# A minibinder for a Rhizobium MurR/RpiR family transcriptional regulator

A lone phenylalanine sits among the helical residues that form this site on a MurR/RpiR family transcriptional regulator from an unclassified Rhizobium. The target sequence, possibly a single domain, was: MVRAQSRLCAPKDLEAFRQMIATRLLVFPDRSERVARLALDRPEAIAFGTLQSVARECAVANTTVFRAAQAAGFDGFADFRMMFIRHVRSRHKEK

The starting minibinder had 73 residues: MSSSESEREIMRALDKAFEAFNRAMEELLELIAKIPDPKLRERLFLLLLDIMEIMLQGYIEGRREVRRAAARQ

Predicted structure:
Amino acid sequence: MVRAQSRLCAPKDLEAFRQMIATRLLVFPDRSERVARLALDRPEAIAFGTLQSVARECAVANTTVFRAAQAAGFDGFADFRMMFIRHVRSRHKEK
Amino acid sequence: MSSSESEREIMRALDKAFEAFNRAMEELLELIAKIPDPKLRERLFLLLLDIMEIMLQGYIEGRREVRRAAARQ
């Protein structure tokens, strides 16, 4: 939906991402739900991970991780990862 | 080499450089985790986050620019 129309933007931060899932604006079916769950439970695993390490941790194919990032509205894993790096960074700056 | 082949080659070069960067960052995170002084560990961790953000932003923009050039074909 988002990419086809350039209408729906990717969430700007992890809180927006969490809210989109909570309100079911974003739904991750099947194995891609594992990627979303990891992202919410341990955002640093995405921030410091690679496509391969995230896939391994979730026990899913690399393409499943890539599709999860795209379903969330990001161009790919690197764009998805950026949101998590910013989140981890902001948590440390709050101290 | 066609324009789209040239752009794919540039994309592969960007990806290869970024993979090397990610391996180096993973190694640095492991070393930082072993530092016993919590103040030094925190300072190095924040510095690494700054470097990661700069490099990731550059990678994302580089890929976008290559795709924009391809779309103009």
């Amino acid at each position: 939906m988002v990419r086809a129309q350039s209408r729906l933007c990717a969430p700007k931060d992890l809180e927006a991402f969490r809210q989109m899932i909570a309100t079911r604006l974003l739904v991750f079916p099947d194995r891609s739900e594992r990627v979303a769950r990891l992202a919410l439970d341990r955002p640093e695993a995405i921030a410091f991970g690679t496509l391969q390490s995230v896939a391994r941790e979730c026990a899913v194919a690399n393409t499943t991780v890539f599709r999860a990032a795209q379903a969330a509205g990001f161009d790919g894993f690197a764009d998805f990862r950026m949101m998590f790096i910013r989140h981890v960074r902001s948590r440390h700056k709050e101290k | 080499m066609s324009s789209s082949e040239s752009e794919r080659e540039i994309m592969r070069a960007l990806d290869k450089a970024f993979e090397a960067f990610n391996r180096a960052m993973e190694e640095l995170l492991e070393l930082i985790a072993k530092i016993p002084d919590p103040k030094l560990r925190e300072r190095l961790f924040l510095l690494l986050l700054d470097i990661m953000e700069i490099m990731l932003q550059g990678y994302i923009e580089g890929r976008r620019e290559v795709r924009r050039a391809a779309a103009r074909q």

All structures and binding outcomes here are computational predictions, not measurements.

The binder's second helix made most of the starting contacts, running from target His92 past Phe48, Ile85 and Met82 to Ala78 and Asp79. Its first helix reached target Phe48, Thr50 and Arg81. Each variant was made from, and compared with, the best design so far, called the parent.

## 1. Glu53 to Ala, Arg67 to Ala

With Glu53 to Ala and Arg67 to Ala introduced into the binder, predicted binding weakened. On the second helix, Glu53 had rested against target Met82 and formed salt bridges with Arg86 and Arg89, while binder Arg67 only grazed target Asp75. The variant could not be placed reliably on the target, so its contacts were unknown and neither substitution could be singled out. The parent stayed.

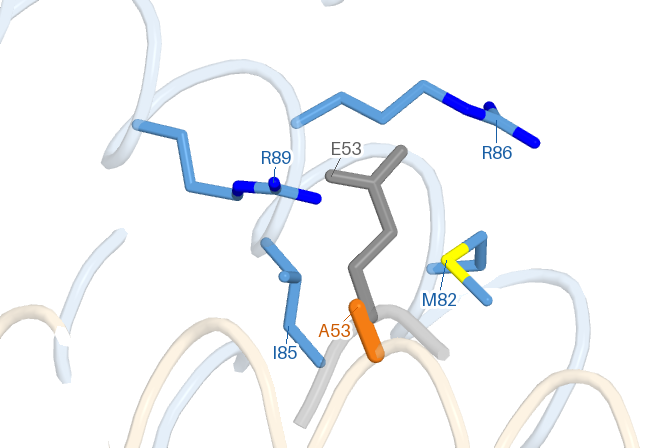
Binder Glu53 to Ala near target Met82, Ile85, Arg86 and Arg89, with the old side chain gray, the new one orange and target residues blue. Each close-up shows one of several predicted models, with close polar atoms joined by dashes; only those that persist from model to model count as bonds in the text.

## 2. Asn22 to Ser, Leu56 to Met, Ile60 to Asn

Together, Asn22 to Ser, Leu56 to Met and Ile60 to Asn were a large loss for predicted binding. Binder Asn22 had touched target Thr50 and hydrogen-bonded to Arg81, while binder Leu56 and Ile60 covered the patch around target Ala78 and Met82. No dependable model of the complex emerged. Shortening a hydrogen-bonding side chain and making a nonpolar contact polar were both plausible costs. None was kept.

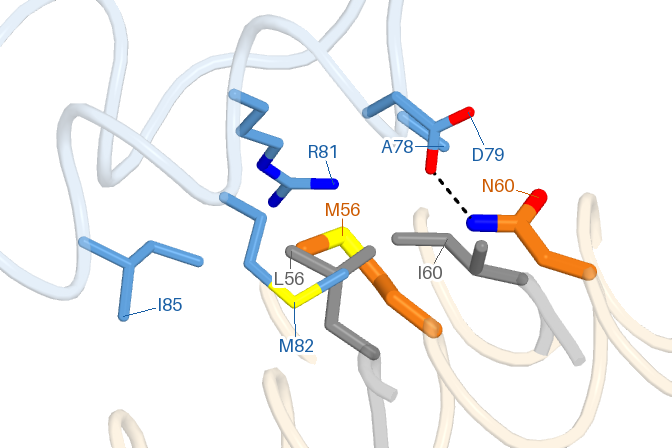
Binder Leu56 to Met and Ile60 to Asn near target Ala78, Asp79, Arg81, Met82 and Ile85.

## 3. Leu56 to Val

Following Leu56 to Val, predicted binding was enhanced. The binder's leucine had lain against target Ala78, Arg81 and Met82. Valine kept Ala78 and Met82 and exchanged Arg81 for Ile85. The shorter, branched side chain probably fitted this nonpolar patch more comfortably. The substitution was made alone, so the gain was its own, and Val56 was carried forward.

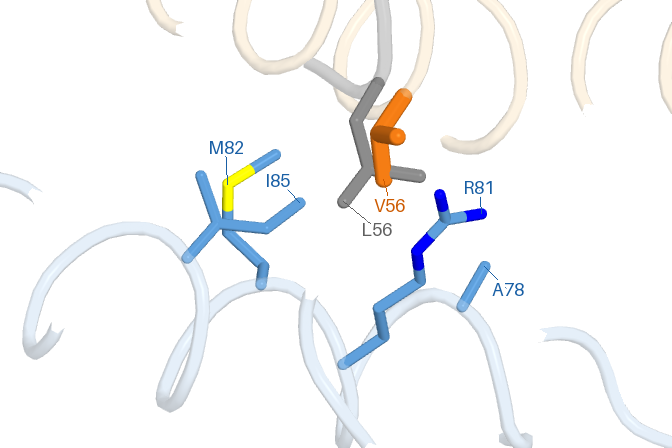
Binder Leu56 to Val among target Ala78, Arg81, Met82 and Ile85.

## 4. Met25 to His, Phe45 to Lys, Met52 to Ala

For the variant with Met25 to His, Phe45 to Lys and Met52 to Ala, the computed verdict was beneficial. On the binder's first helix, Met25 had made no lasting contact. Histidine lay against target Phe48 and hydrogen-bonded to both its backbone and Arg81, as suits a ring that can donate and accept.

Binder Lys45 kept the contact with target Phe48 but gave up His92. Binder Ala52 only brushed target Arg81 and Ile85, where methionine had pressed against both and Phe48. Trimming it may have made room for His25 and let the helix settle, since binder Leu49 gained target Ala47 and Ile85, and binder Glu53 also reached Ile85. All three were carried forward and shared the credit.

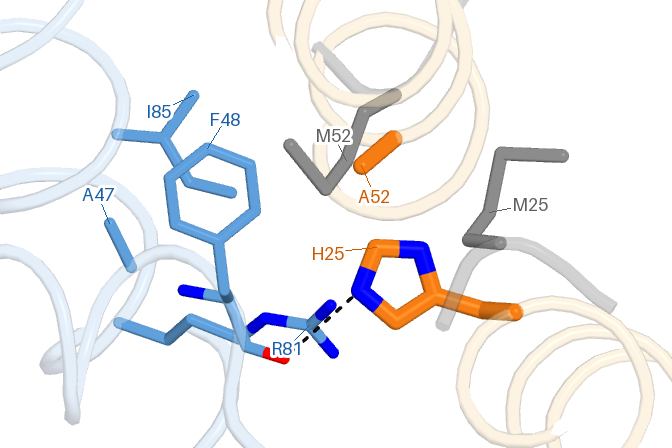
Binder Met52 to Ala and Met25 to His near target Ala47, Phe48, Arg81 and Ile85.

## 5. Leu46 to Met, Ile60 to Val

Swapping in Leu46 to Met and Ile60 to Val left the design predicted to bind much like the parent. Binder Met46 retained target His92 and added Phe48, and binder Val60 met target Ala78 and Asp79 as isoleucine had. Both were conservative nonpolar exchanges, which probably explained the tolerance. Neither was adopted.

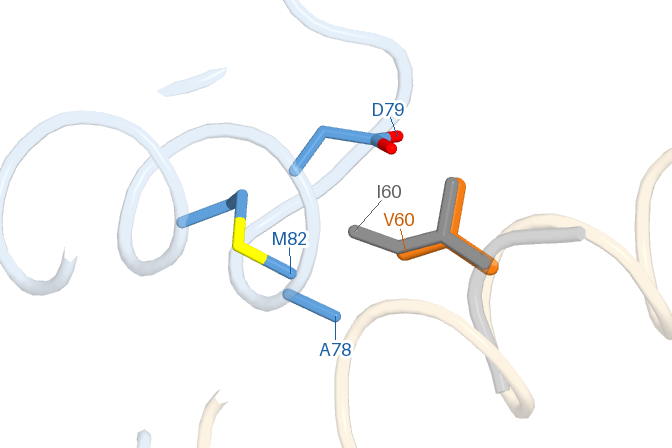
Binder Ile60 to Val near target Ala78, Asp79 and Met82.

## 6. Phe21 to Arg, Glu42 to Phe

When Phe21 to Arg and Glu42 to Phe were introduced, predicted binding weakened sharply. Binder Phe42 leaned on target His92 but could not replace the glutamate's hydrogen bond. Binder Phe21 had skimmed target Arg81; arginine made no lasting contact, and the bond from nearby binder His25 to Arg81 disappeared. Either missing hydrogen bond could have mattered, as could a new positive charge near the target's arginine. The parent was retained.

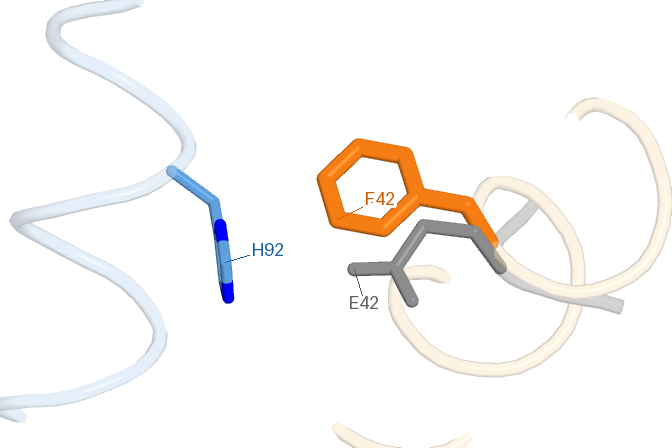
Binder Glu42 to Phe beside target His92.

## 7. Glu53 to Phe, Ile60 to His

Glu53 to Phe with Ile60 to His was a heavy loss for modelled binding. Binder Phe53 still touched target Met82, Ile85 and Arg89, without the salt bridges to Arg86 and Arg89. Binder His60 gained a hydrogen bond to target Asp79 but left Ala78. Two further links broke: binder Gln57 to target Arg86, and binder Arg64 to target Asp79. The bulky rings may have disturbed how the second helix sat. Both were dropped.

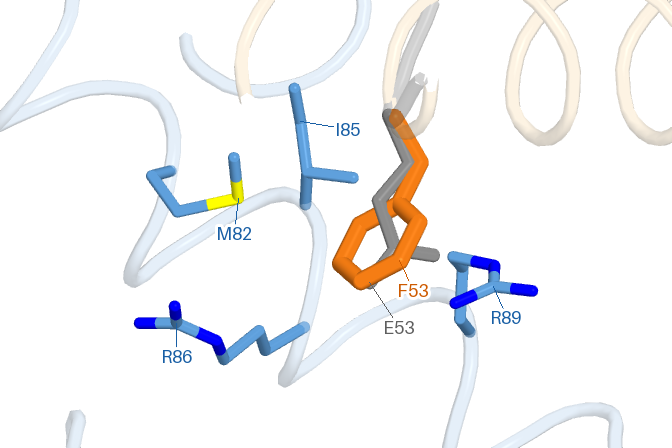
Binder Glu53 to Phe near target Met82, Ile85, Arg86 and Arg89.

## 8. Tyr59 to Met

Following Tyr59 to Met, predicted binding was reduced. The binder's tyrosine had covered target Ala78, whereas methionine found no stable contact, and binder Phe18 lost Ala78 too. A broad, rigid ring seemed to cover this small target residue better than a flexible chain did. Tyr59 stayed.

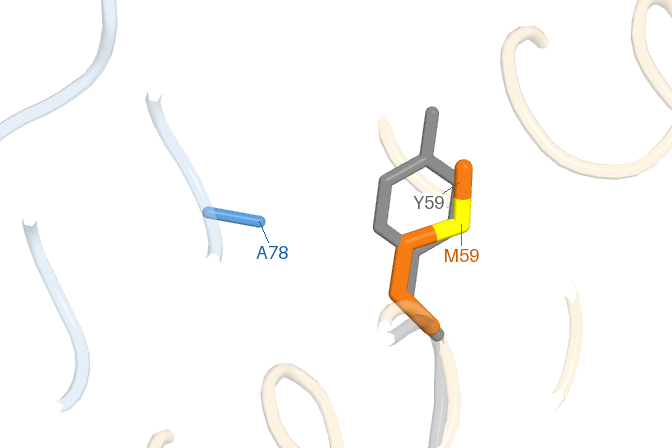
Binder Tyr59 to Met beside target Ala78.

## 9. Leu46 to Met, Glu53 to Ala

The computed verdict on Leu46 to Met with Glu53 to Ala was beneficial. Binder Met46 added target Arg89 to its contact with His92. Binder Ala53 touched only target Arg89, giving up Met82, Ile85 and the salt bridges. Binder Phe18 also left target Ala78, and binder Gln57 left target Met82.

With so much lost, the contacts did not readily explain the gain, although exposed salt bridges often contribute little. Each substitution had appeared before with a different partner and parent, Ala53 in a loss and Met46 in a neutral variant, so context apparently mattered. The pair was carried forward.

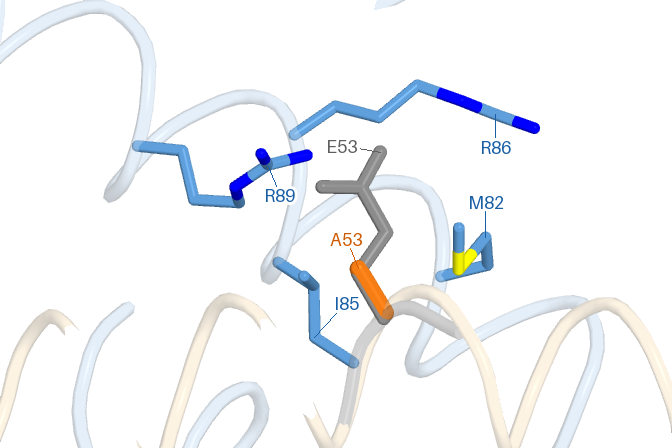
Binder Glu53 to Ala near target Met82, Ile85, Arg86 and Arg89.

## 10. His25 to Asn, Leu49 to His, Arg67 to Lys

Swapping in His25 to Asn, Leu49 to His and Arg67 to Lys gave a far weaker predicted binder. In the parent, Leu49 nestled among target Ala47, Phe48, Ile85, Val88 and Arg89. Binder His25 linked target Phe48 and Arg81, and binder Arg67 paired with target Asp75. The variant's position on the target was too uncertain to interpret. A polar ring in the nonpolar center was a likely liability, though it was not tested alone. The parent stood.

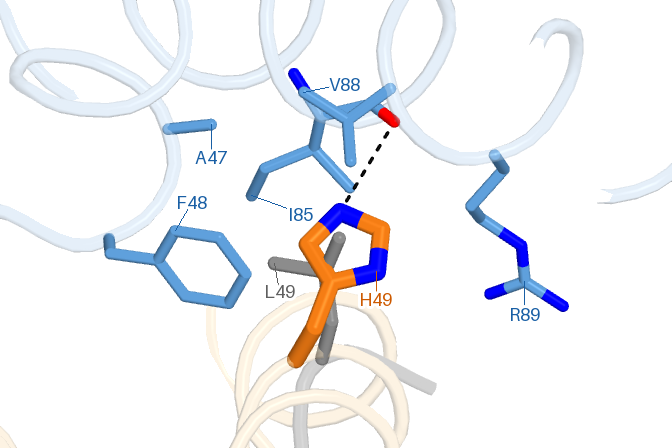
Binder Leu49 to His among target Ala47, Phe48, Ile85, Val88 and Arg89.

## 11. Met1 to Pro, Met55 to Val

With Met1 to Pro and Met55 to Val introduced, predicted binding stayed about the same. Neither binder position, at the N-terminus or on the second helix, engaged the target before or after. Binder Phe18 regained target Ala78 and binder Val56 lost a contact with target Arg81, with no evident net effect. Neither substitution was kept.

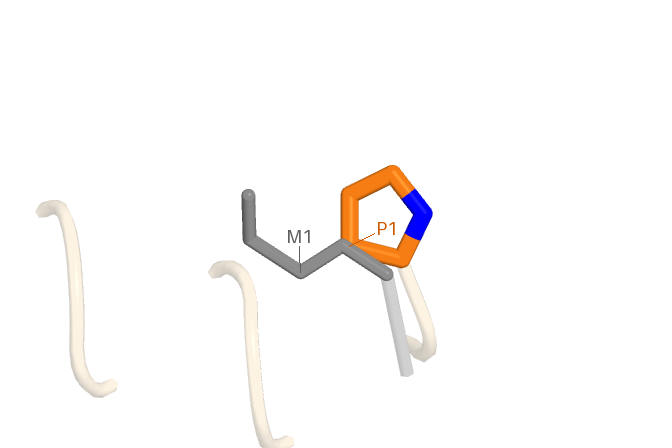
Binder Met1 to Pro, with no target residue close enough to draw.

## 12. Asn22 to Gln, Ala53 to Val, Arg64 to Lys

Asn22 to Gln, Ala53 to Val and Arg64 to Lys amounted to a large loss for predicted binding. Binder Gln22 kept the hydrogen bond to target Arg81 but left Thr50. Binder Val53 still touched target Arg89, while binder Lys64 lost the salt bridge to target Asp79 and merely grazed Asp75.

Other contacts shifted too. Binder Glu26 moved from target Arg56 to Thr50, binder Met46 moved from target Arg89 to Phe48, and binder His25 stopped packing against that ring. These modest chemical changes appeared to have unsettled both helices, and were discarded.

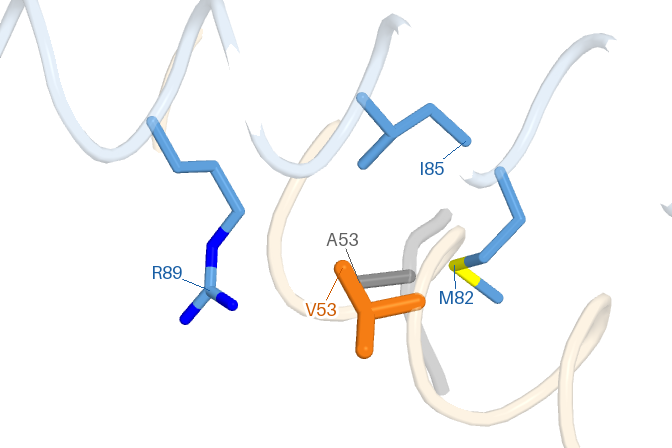
Binder Ala53 to Val near target Met82, Ile85 and Arg89.

## 13. Ser2 to Leu, Ser6 to Gln

Following Ser2 to Leu and Ser6 to Gln, predicted binding was essentially unaltered. Both lay near the binder's N-terminus, where neither old nor new side chains held on to the target. The parent remained.

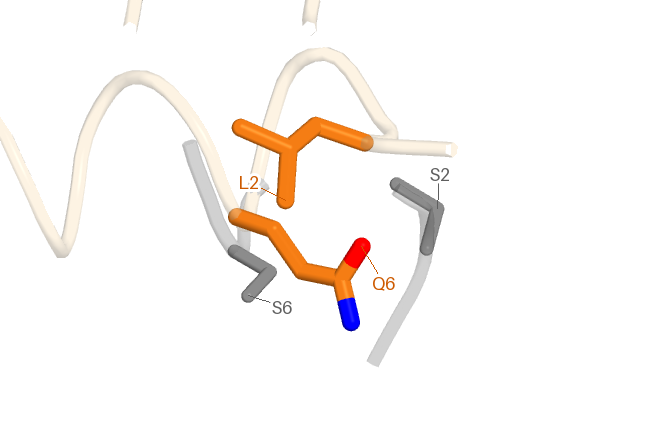
Binder Ser2 to Leu and Ser6 to Gln, with the old binder laid onto the new pose and no target residue in range.

## 14. Ser2 to Leu, Ile35 to Val, Pro36 to Gly

For Ser2 to Leu, Ile35 to Val and Pro36 to Gly, the computed verdict was inconsequential. All three were binder loop positions without lasting target contacts in either form. Even a flexible glycine between the helices seemed to be tolerated. None was carried forward.

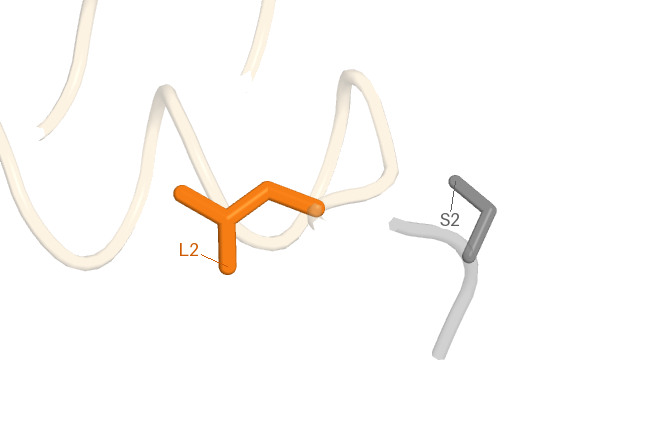
Binder Ser2 to Leu, with the old binder laid onto the new pose and no target residue nearby.

## 15. Glu42 to Arg, Lys45 to Ile

Swapping in Glu42 to Arg and Lys45 to Ile made the binder much weaker in prediction. Binder Glu42 had lain against target His92 and hydrogen-bonded to it, but arginine scarcely reached it. Binder Ile45 touched target Phe48 as lysine had. This echoed variant 6 and suggested that His92 preferred a hydrogen-bond acceptor, though position 42 was never changed alone. The parent was kept.

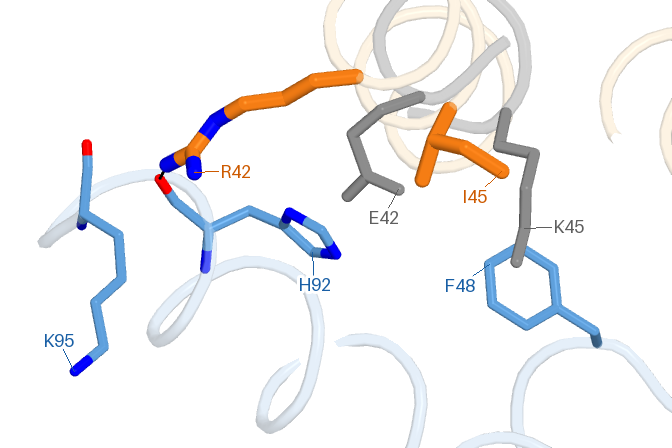
Binder Glu42 to Arg and Lys45 to Ile near target Phe48, His92 and Lys95.

## 16. Ile54 to Val

When Ile54 to Val was introduced, predicted binding hardly moved. Although it sat on the binder's second helix, neither side chain engaged the target, so removing a methyl group presumably mattered little. Ile54 stayed.

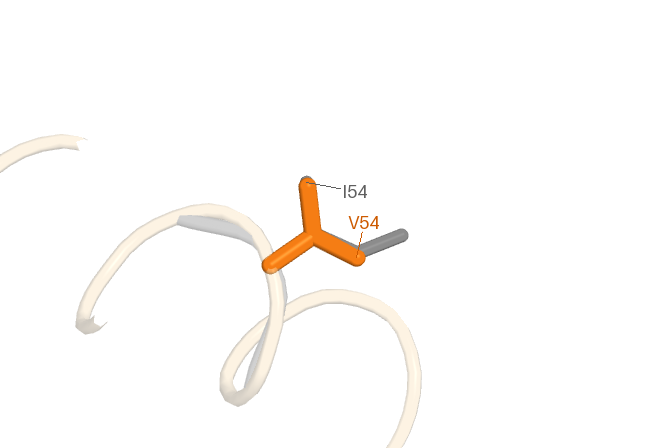
Binder Ile54 to Val, with no target residue near enough to show.

## 17. Lys45 to Glu, Val56 to Leu, Arg67 to Glu

Lys45 to Glu, Val56 to Leu and Arg67 to Glu were together a severe loss for modelled binding. Binder Glu45 still touched target Phe48. Binder Leu56 gave up target Ile85, reversing the substitution of variant 3, and binder Glu67 lost the salt bridge to target Asp75, which it would be expected to repel. Binder Asn22 also lost its hydrogen bond to target Arg81, and binder Ala53 slid from target Arg89 to Met82. The cost may have been shared, and all three were dropped.

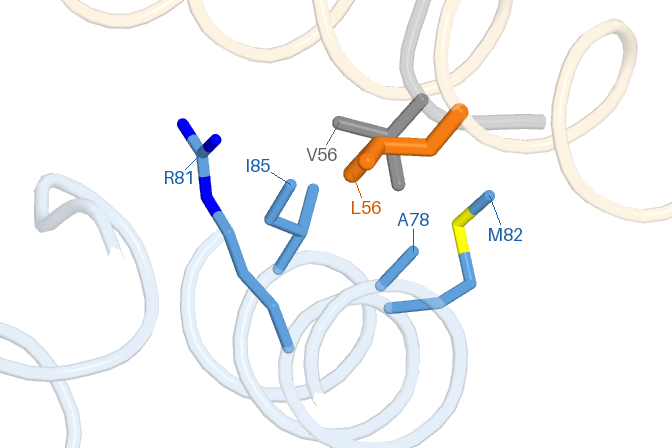
Binder Val56 to Leu among target Ala78, Arg81, Met82 and Ile85.

## 18. Glu7 to Leu, Lys16 to Glu

Following Glu7 to Leu and Lys16 to Glu, predicted binding was practically unchanged. Both positions, on the binder's first helix, stayed out of the interface. Binder Met46 picked up target Val88 without apparent benefit. The parent stood.

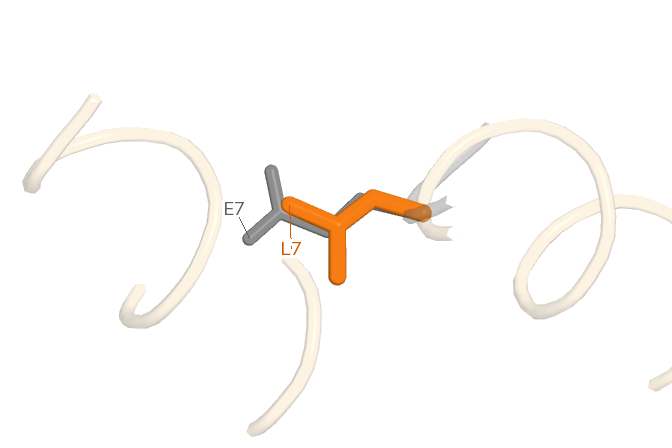
Binder Glu7 to Leu, with no target residue within drawing range.

## What the target wants from a binder

The best design was variant 9, with a confidently modelled interface and far better predicted binding than the start. It carried Met25 to His, Phe45 to Lys, Leu46 to Met, Met52 to Ala, Glu53 to Ala and Leu56 to Val: MSSSESEREIMRALDKAFEAFNRAHEELLELIAKIPDPKLRERLKMLLLDIAAIMVQGYIEGRREVRRAAARQ

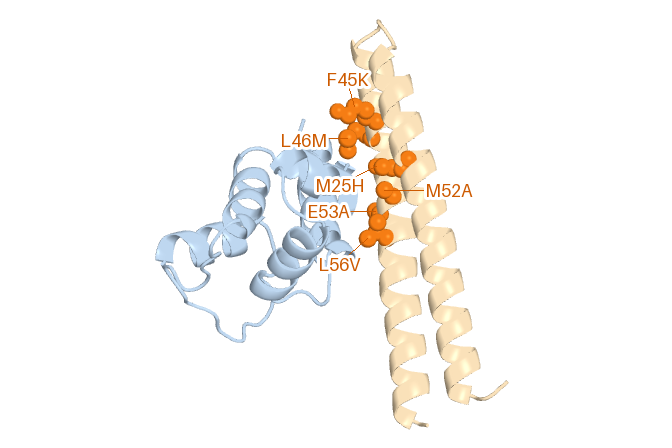
The final complex, with the target pale blue, the binder pale orange and side chains that differ from the start as orange spheres.

The predictions favored a compact nonpolar center: binder Leu49 among target Phe48, Ile85 and Val88, and binder Val56 against target Ala78, Met82 and Ile85, with alanines at binder positions 52 and 53. Target Ala78 was best covered by binder Tyr59 and a branched aliphatic residue at 60. Binder Leu29 and Lys45 flanked target Phe48, and binder Met46 lay against target Arg89 and His92.

Around this center, they favored well-placed polar partners: binder His25 for target Arg81 and the Phe48 backbone, binder Asn22 for target Arg81, and binder Glu42 for target His92. Binder Glu26 and Asp50 paired with target Arg56 and Arg89, and binder Arg64 and Arg67 with target Asp79 and Asp75. The salt bridges of binder Glu53 were dispensable in the improved background.

The predictions argued against replacing binder Tyr59 with methionine or lengthening Val56 to leucine. They also disfavored variants with polar residues at binder positions 49 or 60, phenylalanine or valine at 53, or replacements for Glu42, Arg64 or Arg67, though each of these changes came with others. Substitutions confined to positions outside the interface made little predicted difference.